# A nanobody against a DUF3906 family protein

Target, a DUF3906 family protein from Bacillota: MRRIQFACLEQTIHFTMKEDIPHDEAQHYLRLEVEEYKNRMQAKRVKHRVLEEIEQPDGTILLKIKKQYNAYPCGTYLED

Starting nanobody, numbered sequentially along the chain: QVQLVESGGGLVQAGGSLRLSCAASGSNLRFYSMGWYRQAPGKQRELVAAISFPRYRKYADSVKGRFTISRDNAKNTVYLQMNSLKPGDTAVYYCNLKTLFTFDDDEYWGQGTQVTVSS

Predicted starting complex, target first:
Amino acid sequence: MRRIQFACLEQTIHFTMKEDIPHDEAQHYLRLEVEEYKNRMQAKRVKHRVLEEIEQPDGTILLKIKKQYNAYPCGTYLED
Amino acid sequence: QVQLVESGGGLVQAGGSLRLSCAASGSNLRFYSMGWYRQAPGKQRELVAAISFPRYRKYADSVKGRFTISRDNAKNTVYLQMNSLKPGDTAVYYCNLKTLFTFDDDEYWGQGTQVTVSS
């Protein structure tokens, strides 16, 4: 008997630069990193939905996302 | 697993030049900083130069104007052009590959190549 029928994680992820590099280069790198993060979830078949992707004035990126928790089905929780 | 293969070290007279190469085998390296550290006997390993995607470069103060780092992304190879070499540049030079990706801790080191600068 499964105690959890459906589950979904909601996360806000703040992508920041590890090294001190010029602002425009930091933004370009962080855009690529966000895409690689999404690609890794797709490759591992982690169900997910991007809620927001916000490029901030300081060059960092906020990614708001819902995703599958462990192997539990998401049910309707990926939808708004 | 990433493998790093260094070449180009050796013995050179003061004022001379050497070019170090470090080839990385493995997956896509665009999310990595590639660079060179050096270690002389009895001293701590220190950063010499690093290059990050796309073209950001960082140098130790002691080598600015004399050393130039470059990268060939198609070959996953980083180069260190060392000009106007001084006896104080004598050290084992290590290639380093370090992830810039927020959730990873991957770091790889080469075996080291000896650079000796004679007066």
């Amino acid at each position: 008997m499964r105690r959890i029928q459906f589950a979904c994680l909601e996360q806000t992820i703040h992508f920041t630069m590890k090294e001190d590099i010029p602002h425009d280069e930091a933004q370009h790198y962080l855009r690529l990193e966000v895409e690689e993060y999404k690609n890794r979830m797709q490759a591992k078949r982690v169900k997910h939905r991007v809620l927001e992707e916000i490029e901030q004035p300081d060059g960092t990126i906020l990614l708001k996302i819902k995703k599958q928790y462990n192997a539990y089905p998401c049910g309707t929780y990926l939808e708004d | 697993q990433v493998q790093l293969v260094e070449s180009g070290g050796g013995l050179v007279q003061a004022g001379g030049s050497l070019r170090l190469s470090c080839a990385a085998s493995g997956s896509n390296l665009r999310f990595y900083s590639m660079g060179w550290y050096r270690q002389a006997p009895g001293k701590q390993r220190e950063l010499v130069a690093a290059i990050s995607f796309p073209r950001y470069r960082k140098y130790a103060d002691s080598v600015k104007g004399r050393f130039t780092i470059s990268r060939d992304n198609a070959k996953n190879t980083v180069y260190l052009q060392m000009n106007s070499l001084k006896p104080g540049d004598t050290a084992v030079y290590y290639c380093n590959l370090k992830t810039l990706f927020t959730f990873d801790d991957d770091e790889y080191w080469g075996q080291g190549t000896q650079v000796t600068v004679s007066s």

Every structure and binding outcome here was computed, and none was measured.

## The CDR3 and CDR2 loops

The first variant carried Thr102→Lys in CDR3. The starting nanobody had no reliable pose, so the threonine had no assignable partners. The variant was predicted to bind more tightly and became the incumbent. Lys102 lay against the target's Thr16, Met17 and Lys18, formed a salt bridge with Glu19, and hydrogen-bonded through its backbone to Glu33. The charge pairing may have helped anchor the loop.

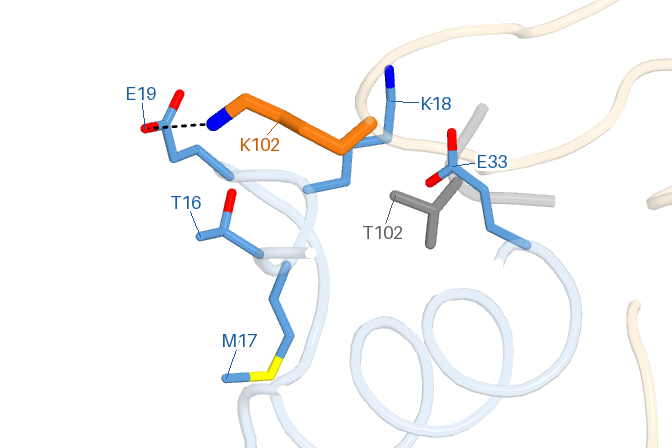
Thr102→Lys near target Thr16, Met17, Lys18, Glu19 and Glu33, with the old side chain gray, the new one orange and the target's residues blue. Dashes in these pictures mark polar contacts in a single prediction; the description keeps to bonds found in a majority of the models.

Ser33→Arg/Ser52→Asn/Tyr56→Leu changed CDR1 and CDR2. Ser33 had grazed the target's Tyr29, Ser52 had touched Tyr29 and hydrogen-bonded to Glu25, and Tyr56 had rested on Asp24 and Glu25. The combination was predicted to be highly detrimental to binding. No dependable pose emerged, perhaps because larger residues crowded Tyr29.

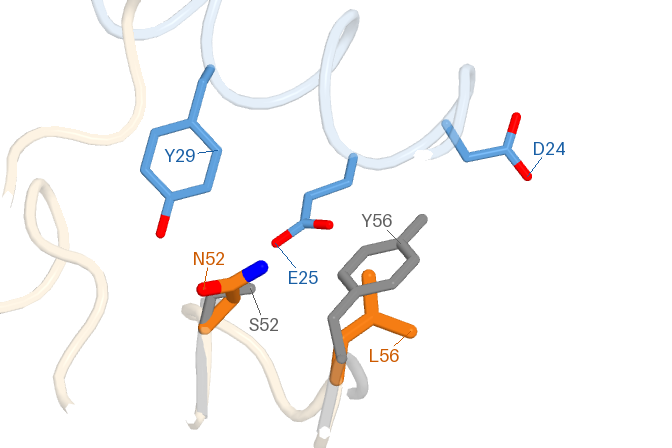
Ser52→Asn and Tyr56→Leu near target Asp24, Glu25 and Tyr29.

Tyr56→Arg/Thr99→Ser/Lys102→Thr replaced the tyrosine on the target's Asp24 and Glu25, a threonine without steady partners, and the lysine paired with Glu19. With these mutations, predicted affinity fell sharply. The pose became uncertain, plausibly because the loop had lost its salt bridge.

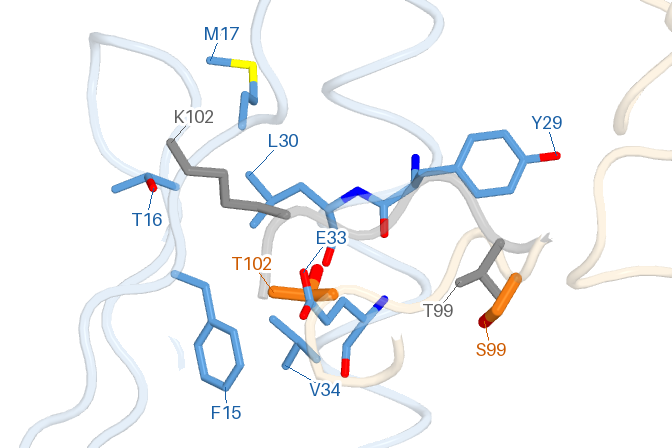
Lys102→Thr and Thr99→Ser near target Thr16, Met17 and Glu33.

## Side chains around the target's helix

In Met34→Val/Phe53→Ile/Phe103→Tyr, Met34 had made no steady contact, Phe53 had leaned on the target's His28, and Phe103 had packed against Glu33 and bonded to it through the backbone. For predicted binding, the set was beneficial, and it became the incumbent.

The pose shifted. Val34 stayed clear of the target, Ile53 met its Tyr29, and Tyr103 packed against Ile13, Phe15, Glu33 and Tyr37 while hydrogen-bonding to Glu33 and Arg40. The binder's Phe31 gained the target's Glu33 and Glu36, Ser52 traded Glu25 and Tyr29 for a hydrogen bond to Glu19, and Tyr56 left Glu25. A ring with a hydroxyl suits a partly greasy, partly charged site, although no single mutation could be credited.

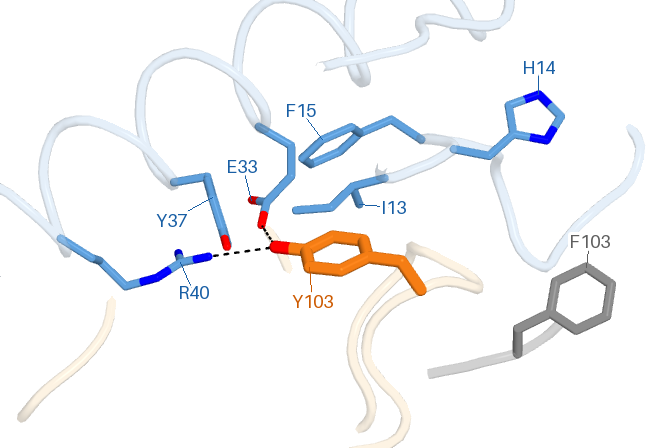
Phe103→Tyr near target Ile13, Phe15, Glu33, Tyr37 and Arg40.

## The CDR3 backbone

Leu100→Val shortened a residue that had packed on the target's Met17 and shared a backbone-to-backbone hydrogen bond with Lys18. Modelled engagement was greatly reduced relative to the incumbent, with no trustworthy pose. Valine branches close to the backbone, which may have disturbed the loop in this setting.

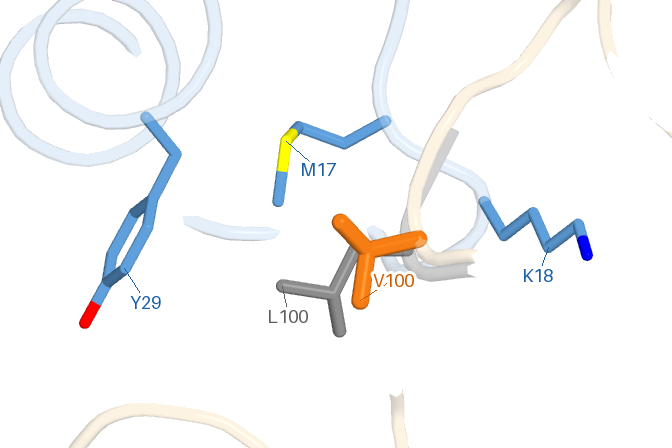
Leu100→Val near target Met17, Lys18 and Tyr29.

Thr99→Trp replaced a threonine that now bonded to the target's Lys18 through both backbone and side chain. The variant was predicted to bind more loosely. Trp99 kept the backbone bond, lost the other and packed on Glu33, while the binder's Tyr56 gained the target's Pro22 and Asp105 formed a salt bridge with Lys18. The added contacts did not explain the decline, and the indole may have been too bulky for the loop.

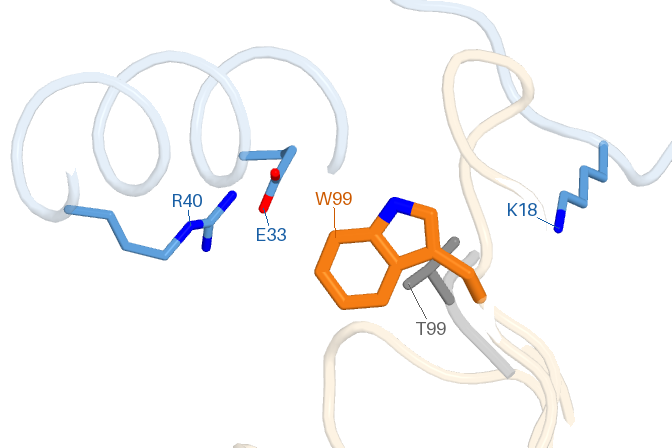
Thr99→Trp near target Lys18, Glu33 and Arg40.

## The aromatic contacts and CDR2

Phe31→Arg/Ser52→Tyr/Phe101→Asn altered Phe31, on the target's Leu32, Glu33 and Glu36; Ser52, bonded to Glu19; and Phe101, set among Met17, Tyr29, Leu30 and Glu33. The models judged this strongly detrimental to binding and gave no settled pose. Polar replacements for the phenylalanines probably sacrificed hydrophobic packing, though Tyr52 could also have interfered.

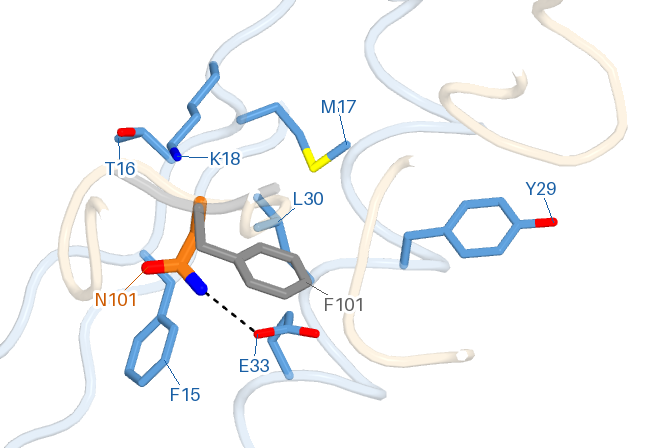
Phe101→Asn near target Met17, Tyr29, Leu30 and Glu33.

Ser52→Gln/Tyr56→Ser/Tyr103→Asp replaced the partners of the target's Glu19 and Ile21, along with the tyrosine reaching from Ile13 and Phe15 to Arg40. Computed affinity dropped steeply, and no pose could be trusted. Aspartate would give up the ring's packing and bring negative charge near the target's Glu33, a plausible contributor.

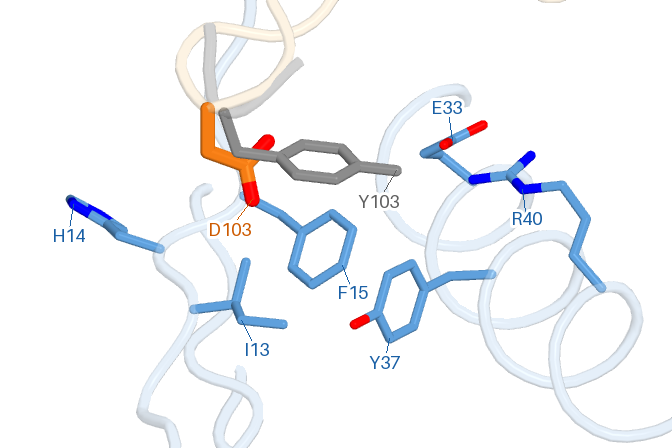
Tyr103→Asp near target Ile13, Phe15, Glu33, Tyr37 and Arg40.

In Pro54→Leu/Tyr56→Met/Leu100→Ile, the proline had brushed the target's Tyr29, the tyrosine had covered Ile21, and the leucine had held Met17 and Lys18. For predicted binding, the combination was very harmful, leaving the pose unresolved. All the replacements were hydrophobic, so shape may have mattered more than greasiness.

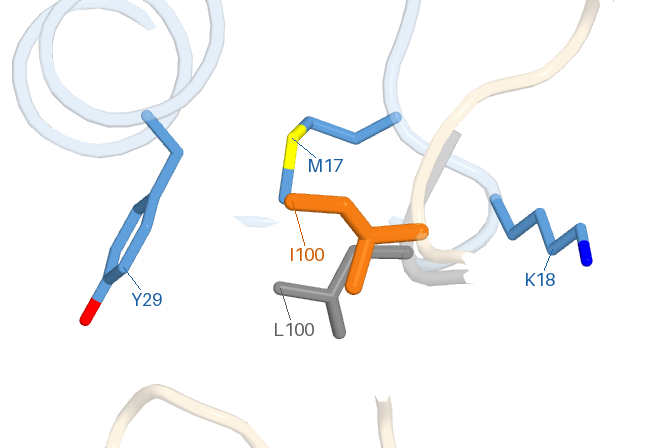
Leu100→Ile near target Met17, Lys18 and Tyr29.

Arg55→Ser/Thr99→Val/Asp104→Glu changed an arginine salt-bridged to the target's Glu25 and the residues at 99 and 104, both hydrogen-bonded to Lys18. Predicted engagement was far below the incumbent's, without a reliable pose. Losing both the salt bridge and the threonine hydroxyl may have left too little polar anchoring.

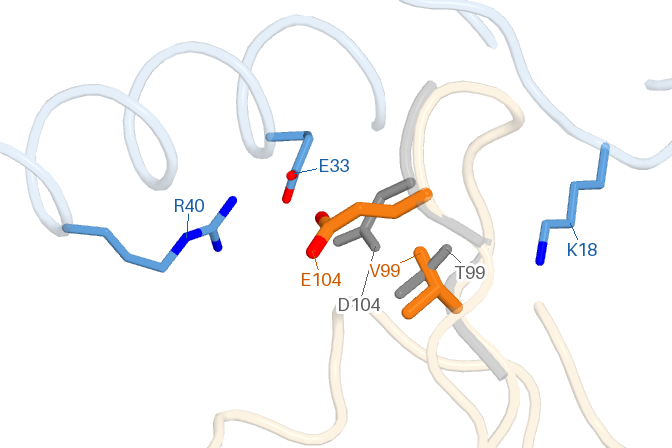
Asp104→Glu and Thr99→Val near target Lys18, Glu33 and Arg40.

Pro54→Ile, made alone, altered a residue in only glancing contact with the target's Tyr29. The variant was expected to bind much more loosely and found no clear pose. So faint a contact could hardly explain this. Proline's constrained backbone may instead have shaped CDR2, which would also fit the earlier leucine variant.

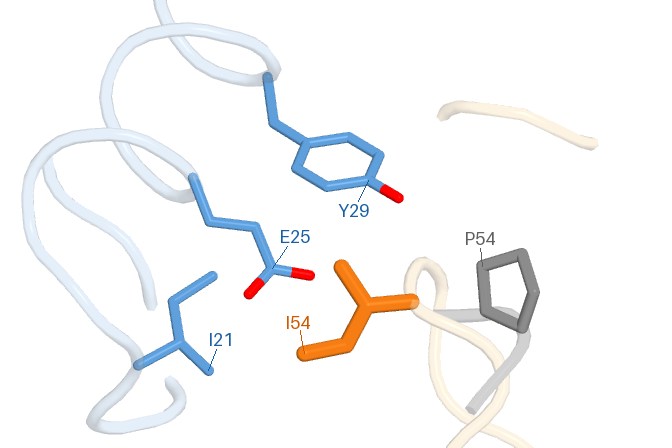
Pro54→Ile near target Ile21, Glu25 and Tyr29.

Arg55→Gln/Phe101→Leu/Tyr103→Phe removed the charge facing the target's Glu25, the ring between Met17 and Leu30, and the hydroxyl of the tyrosine bonded to Glu33 and Arg40. This was predicted to be severely detrimental to binding, with no convincing pose. Each change was fairly conservative, but together they probably cost both packing and polar bonds.

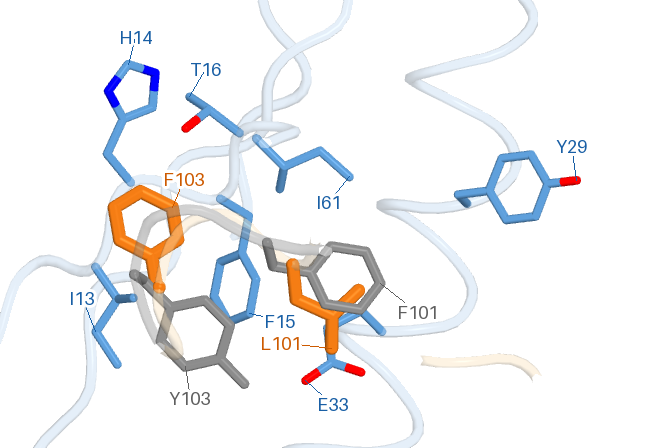
Phe101→Leu and Tyr103→Phe near target Phe15, Tyr29 and Glu33.

## CDR3 along the target's Thr16–Lys18 stretch

Lys102→Thr restored the starting residue. In the shifted pose, the lysine had packed on the target's Met17 and Lys18 and paired backbones with Thr16. With threonine there, predicted affinity plunged and the pose became uncertain. The long side chain's packing apparently still mattered in this context.

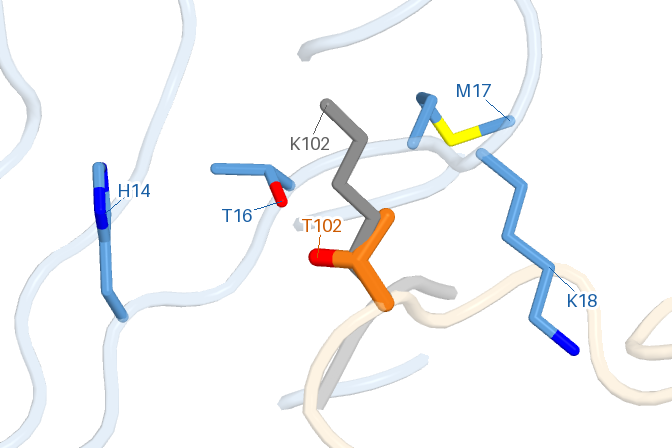
Lys102→Thr near target His14, Thr16, Met17 and Lys18.

Thr99→Met/Leu100→Phe/Phe101→Tyr enlarged consecutive residues that had bonded to the target's Lys18 and packed on Met17, Tyr29, Leu30 and Glu33. For modelled binding, the set was highly damaging, and no firm pose remained. The closely fitted loop may have lacked room for the added bulk.

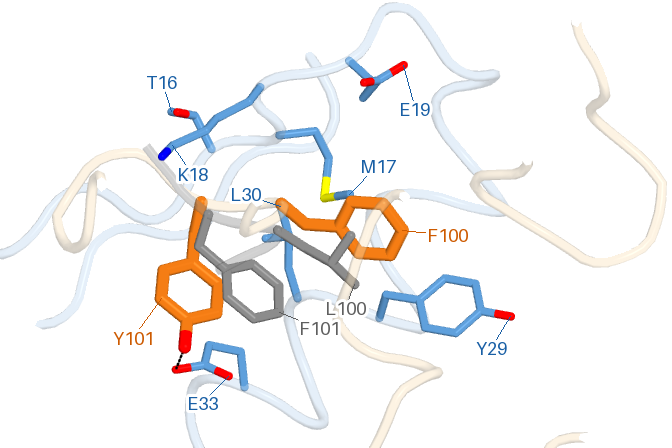
Phe101→Tyr and Leu100→Phe near target Met17, Lys18, Tyr29 and Leu30.

Tyr56→Arg/Thr99→Ser/Lys102→Thr was then repeated on the current incumbent, where Tyr56 touched the target's Ile21, Thr99 bonded to Lys18, and Lys102 lay along Thr16 to Lys18. Predicted engagement improved, and the variant became the incumbent.

Arg56 formed a salt bridge with the target's Glu19 and hydrogen-bonded to the backbone of Asp20. Ser99 kept only the backbone bond to Lys18. Thr102 retained the backbone pairing with Thr16, added bonds to that residue's backbone and side chain, and packed on Thr16 and Lys18. The binder's Arg55 lost its bridge to Glu25.

The same mutations had fared badly before the pose shifted, which suggested that the shift had brought position 56 within reach of the target's Glu19. Thr102 alone had also fared badly, so it seemed to need one or both companions.

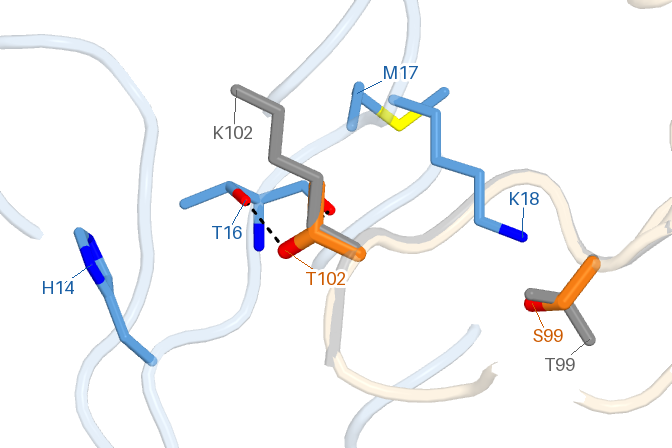
Lys102→Thr and Thr99→Ser near target His14, Thr16, Met17 and Lys18.

## Position 100 and the interface margins

In Arg55→His/Lys98→Arg/Leu100→Val, neither basic residue had a steady partner, and Leu100 kept only its backbone pairing with the target's Lys18. The variant was predicted to bind far more loosely and lacked a dependable pose. Valine was a suspect, given its earlier showing.

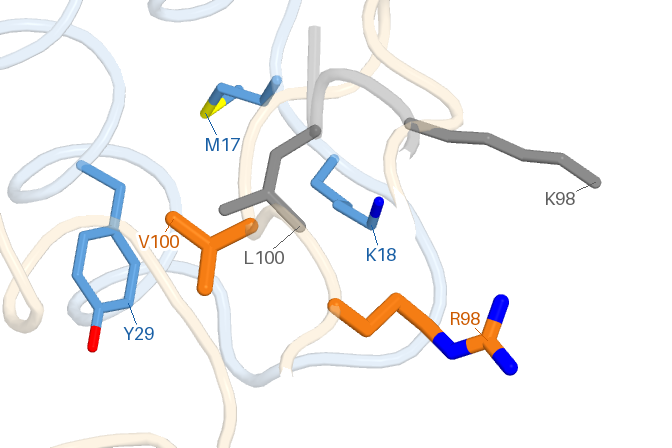
Leu100→Val and Lys98→Arg near target Met17, Lys18 and Tyr29.

Leu100→Val was next made alone, at the same backbone contact with the target's Lys18. It was computed to be strongly detrimental to binding, with no reliable pose. Valine can make the same backbone bond, so an effect on loop shape seemed likelier than a lost contact.

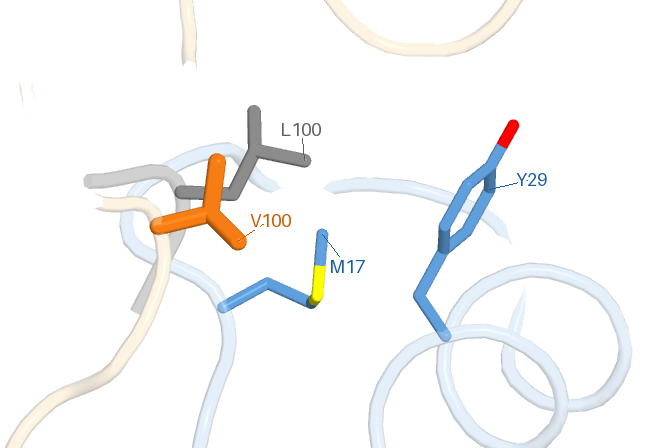
Leu100→Val near target Met17 and Tyr29.

Asn28→Thr/Arg55→His/Leu100→Val combined that change beside the target's Lys18 with mutations at positions lacking steady contacts. Expected affinity fell heavily, and the pose was unresolved. The peripheral changes evidently did not offset the valine.

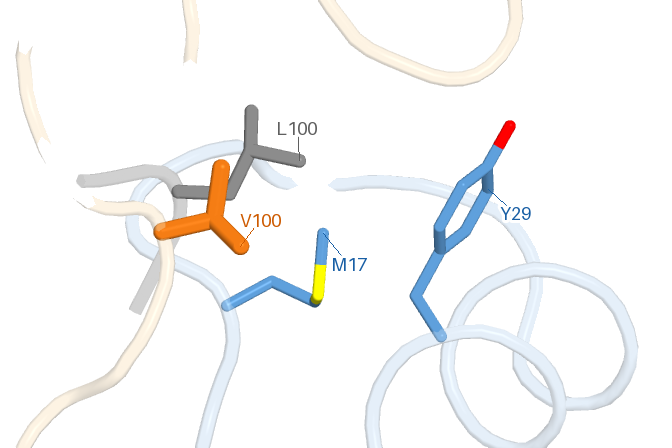
Leu100→Val beside target Met17 and Tyr29.

Asn28→Thr/Tyr32→Lys/Leu100→Val joined the same change beside the target's Lys18 to mutations of CDR1 residues with no steady partners. For predicted binding, the set was about neutral, and the incumbent stayed.

Thr28 and Lys32 made no lasting contacts, while Val100 kept the backbone bond and packed on the target's Met17. The binder's Phe31 moved from the target's Glu33 and Glu36 to Tyr29, Arg56 gained Ile21, and Asp104 no longer sat near the like-charged Glu33. Lys32, absent from the other valine variants, may have compensated indirectly, but the contacts did not show how.

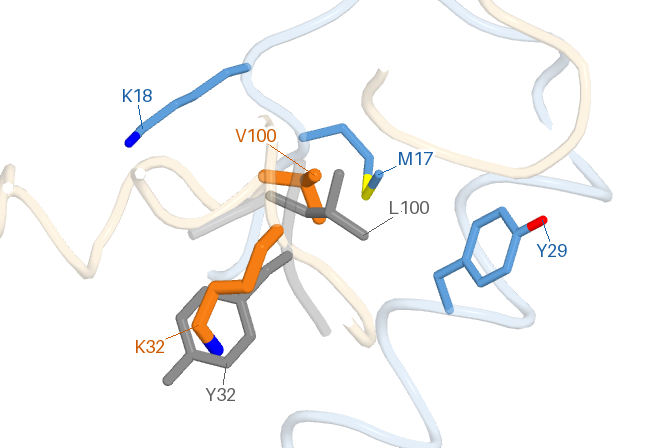
Leu100→Val and Tyr32→Lys with target Met17, Lys18 and Tyr29.

## The interface as a whole

The best design carried Met34→Val/Phe53→Ile/Tyr56→Arg/Thr99→Ser/Phe103→Tyr, with position 102 back at threonine. It was predicted to bind far better than the start, and its modelled interface was moderately confident.

Its sequence: QVQLVESGGGLVQAGGSLRLSCAASGSNLRFYSVGWYRQAPGKQRELVAAISIPRRRKYADSVKGRFTISRDNAKNTVYLQMNSLKPGDTAVYYCNLKSLFTYDDDEYWGQGTQVTVSS

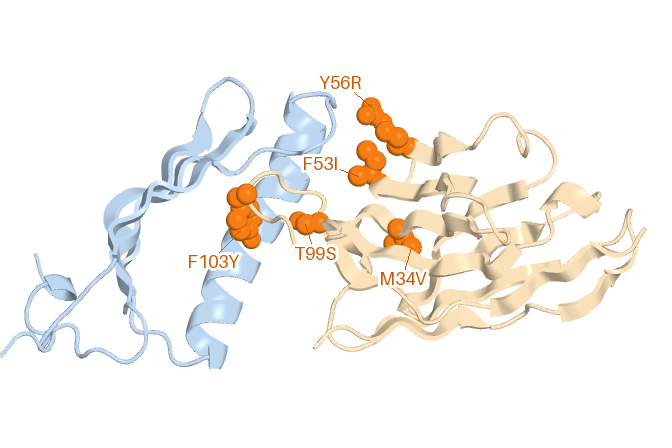
The whole final complex, with the target pale blue, the binder pale orange and side chains that differ from the start as orange spheres.

The predictions favored a CDR3 hydrogen-bonded along the target's Thr16 to Lys18, using the backbones of Ser99, Leu100, Thr102 and Asp104. Position 99 suited a small hydroxyl residue, and position 100 suited leucine. Threonine served at 102 when accompanied by Arg56 and Ser99, and lysine was preferred without them.

Aromatic residues carried much of the packing: Phe101 among the target's Met17, Tyr29 and Leu30, Phe31 on Leu32, Glu33 and Glu36, and Tyr103 against Ile13, Phe15 and Tyr37, with hydrogen bonds to Glu33 and Arg40. In CDR2, the models favored a small Ser52 and a positive Arg56 facing the target's Glu19, with hydrophobic Ile53 on Tyr29. Several of these preferences rested only on combined mutations.

The predictions argued against bulk at 99, replacing Pro54, polar substitutes for the aromatic residues at 31, 101 and 103, and, in most settings, valine at 100. They also cautioned against assuming that a mutation's effect in one pose would carry over to another.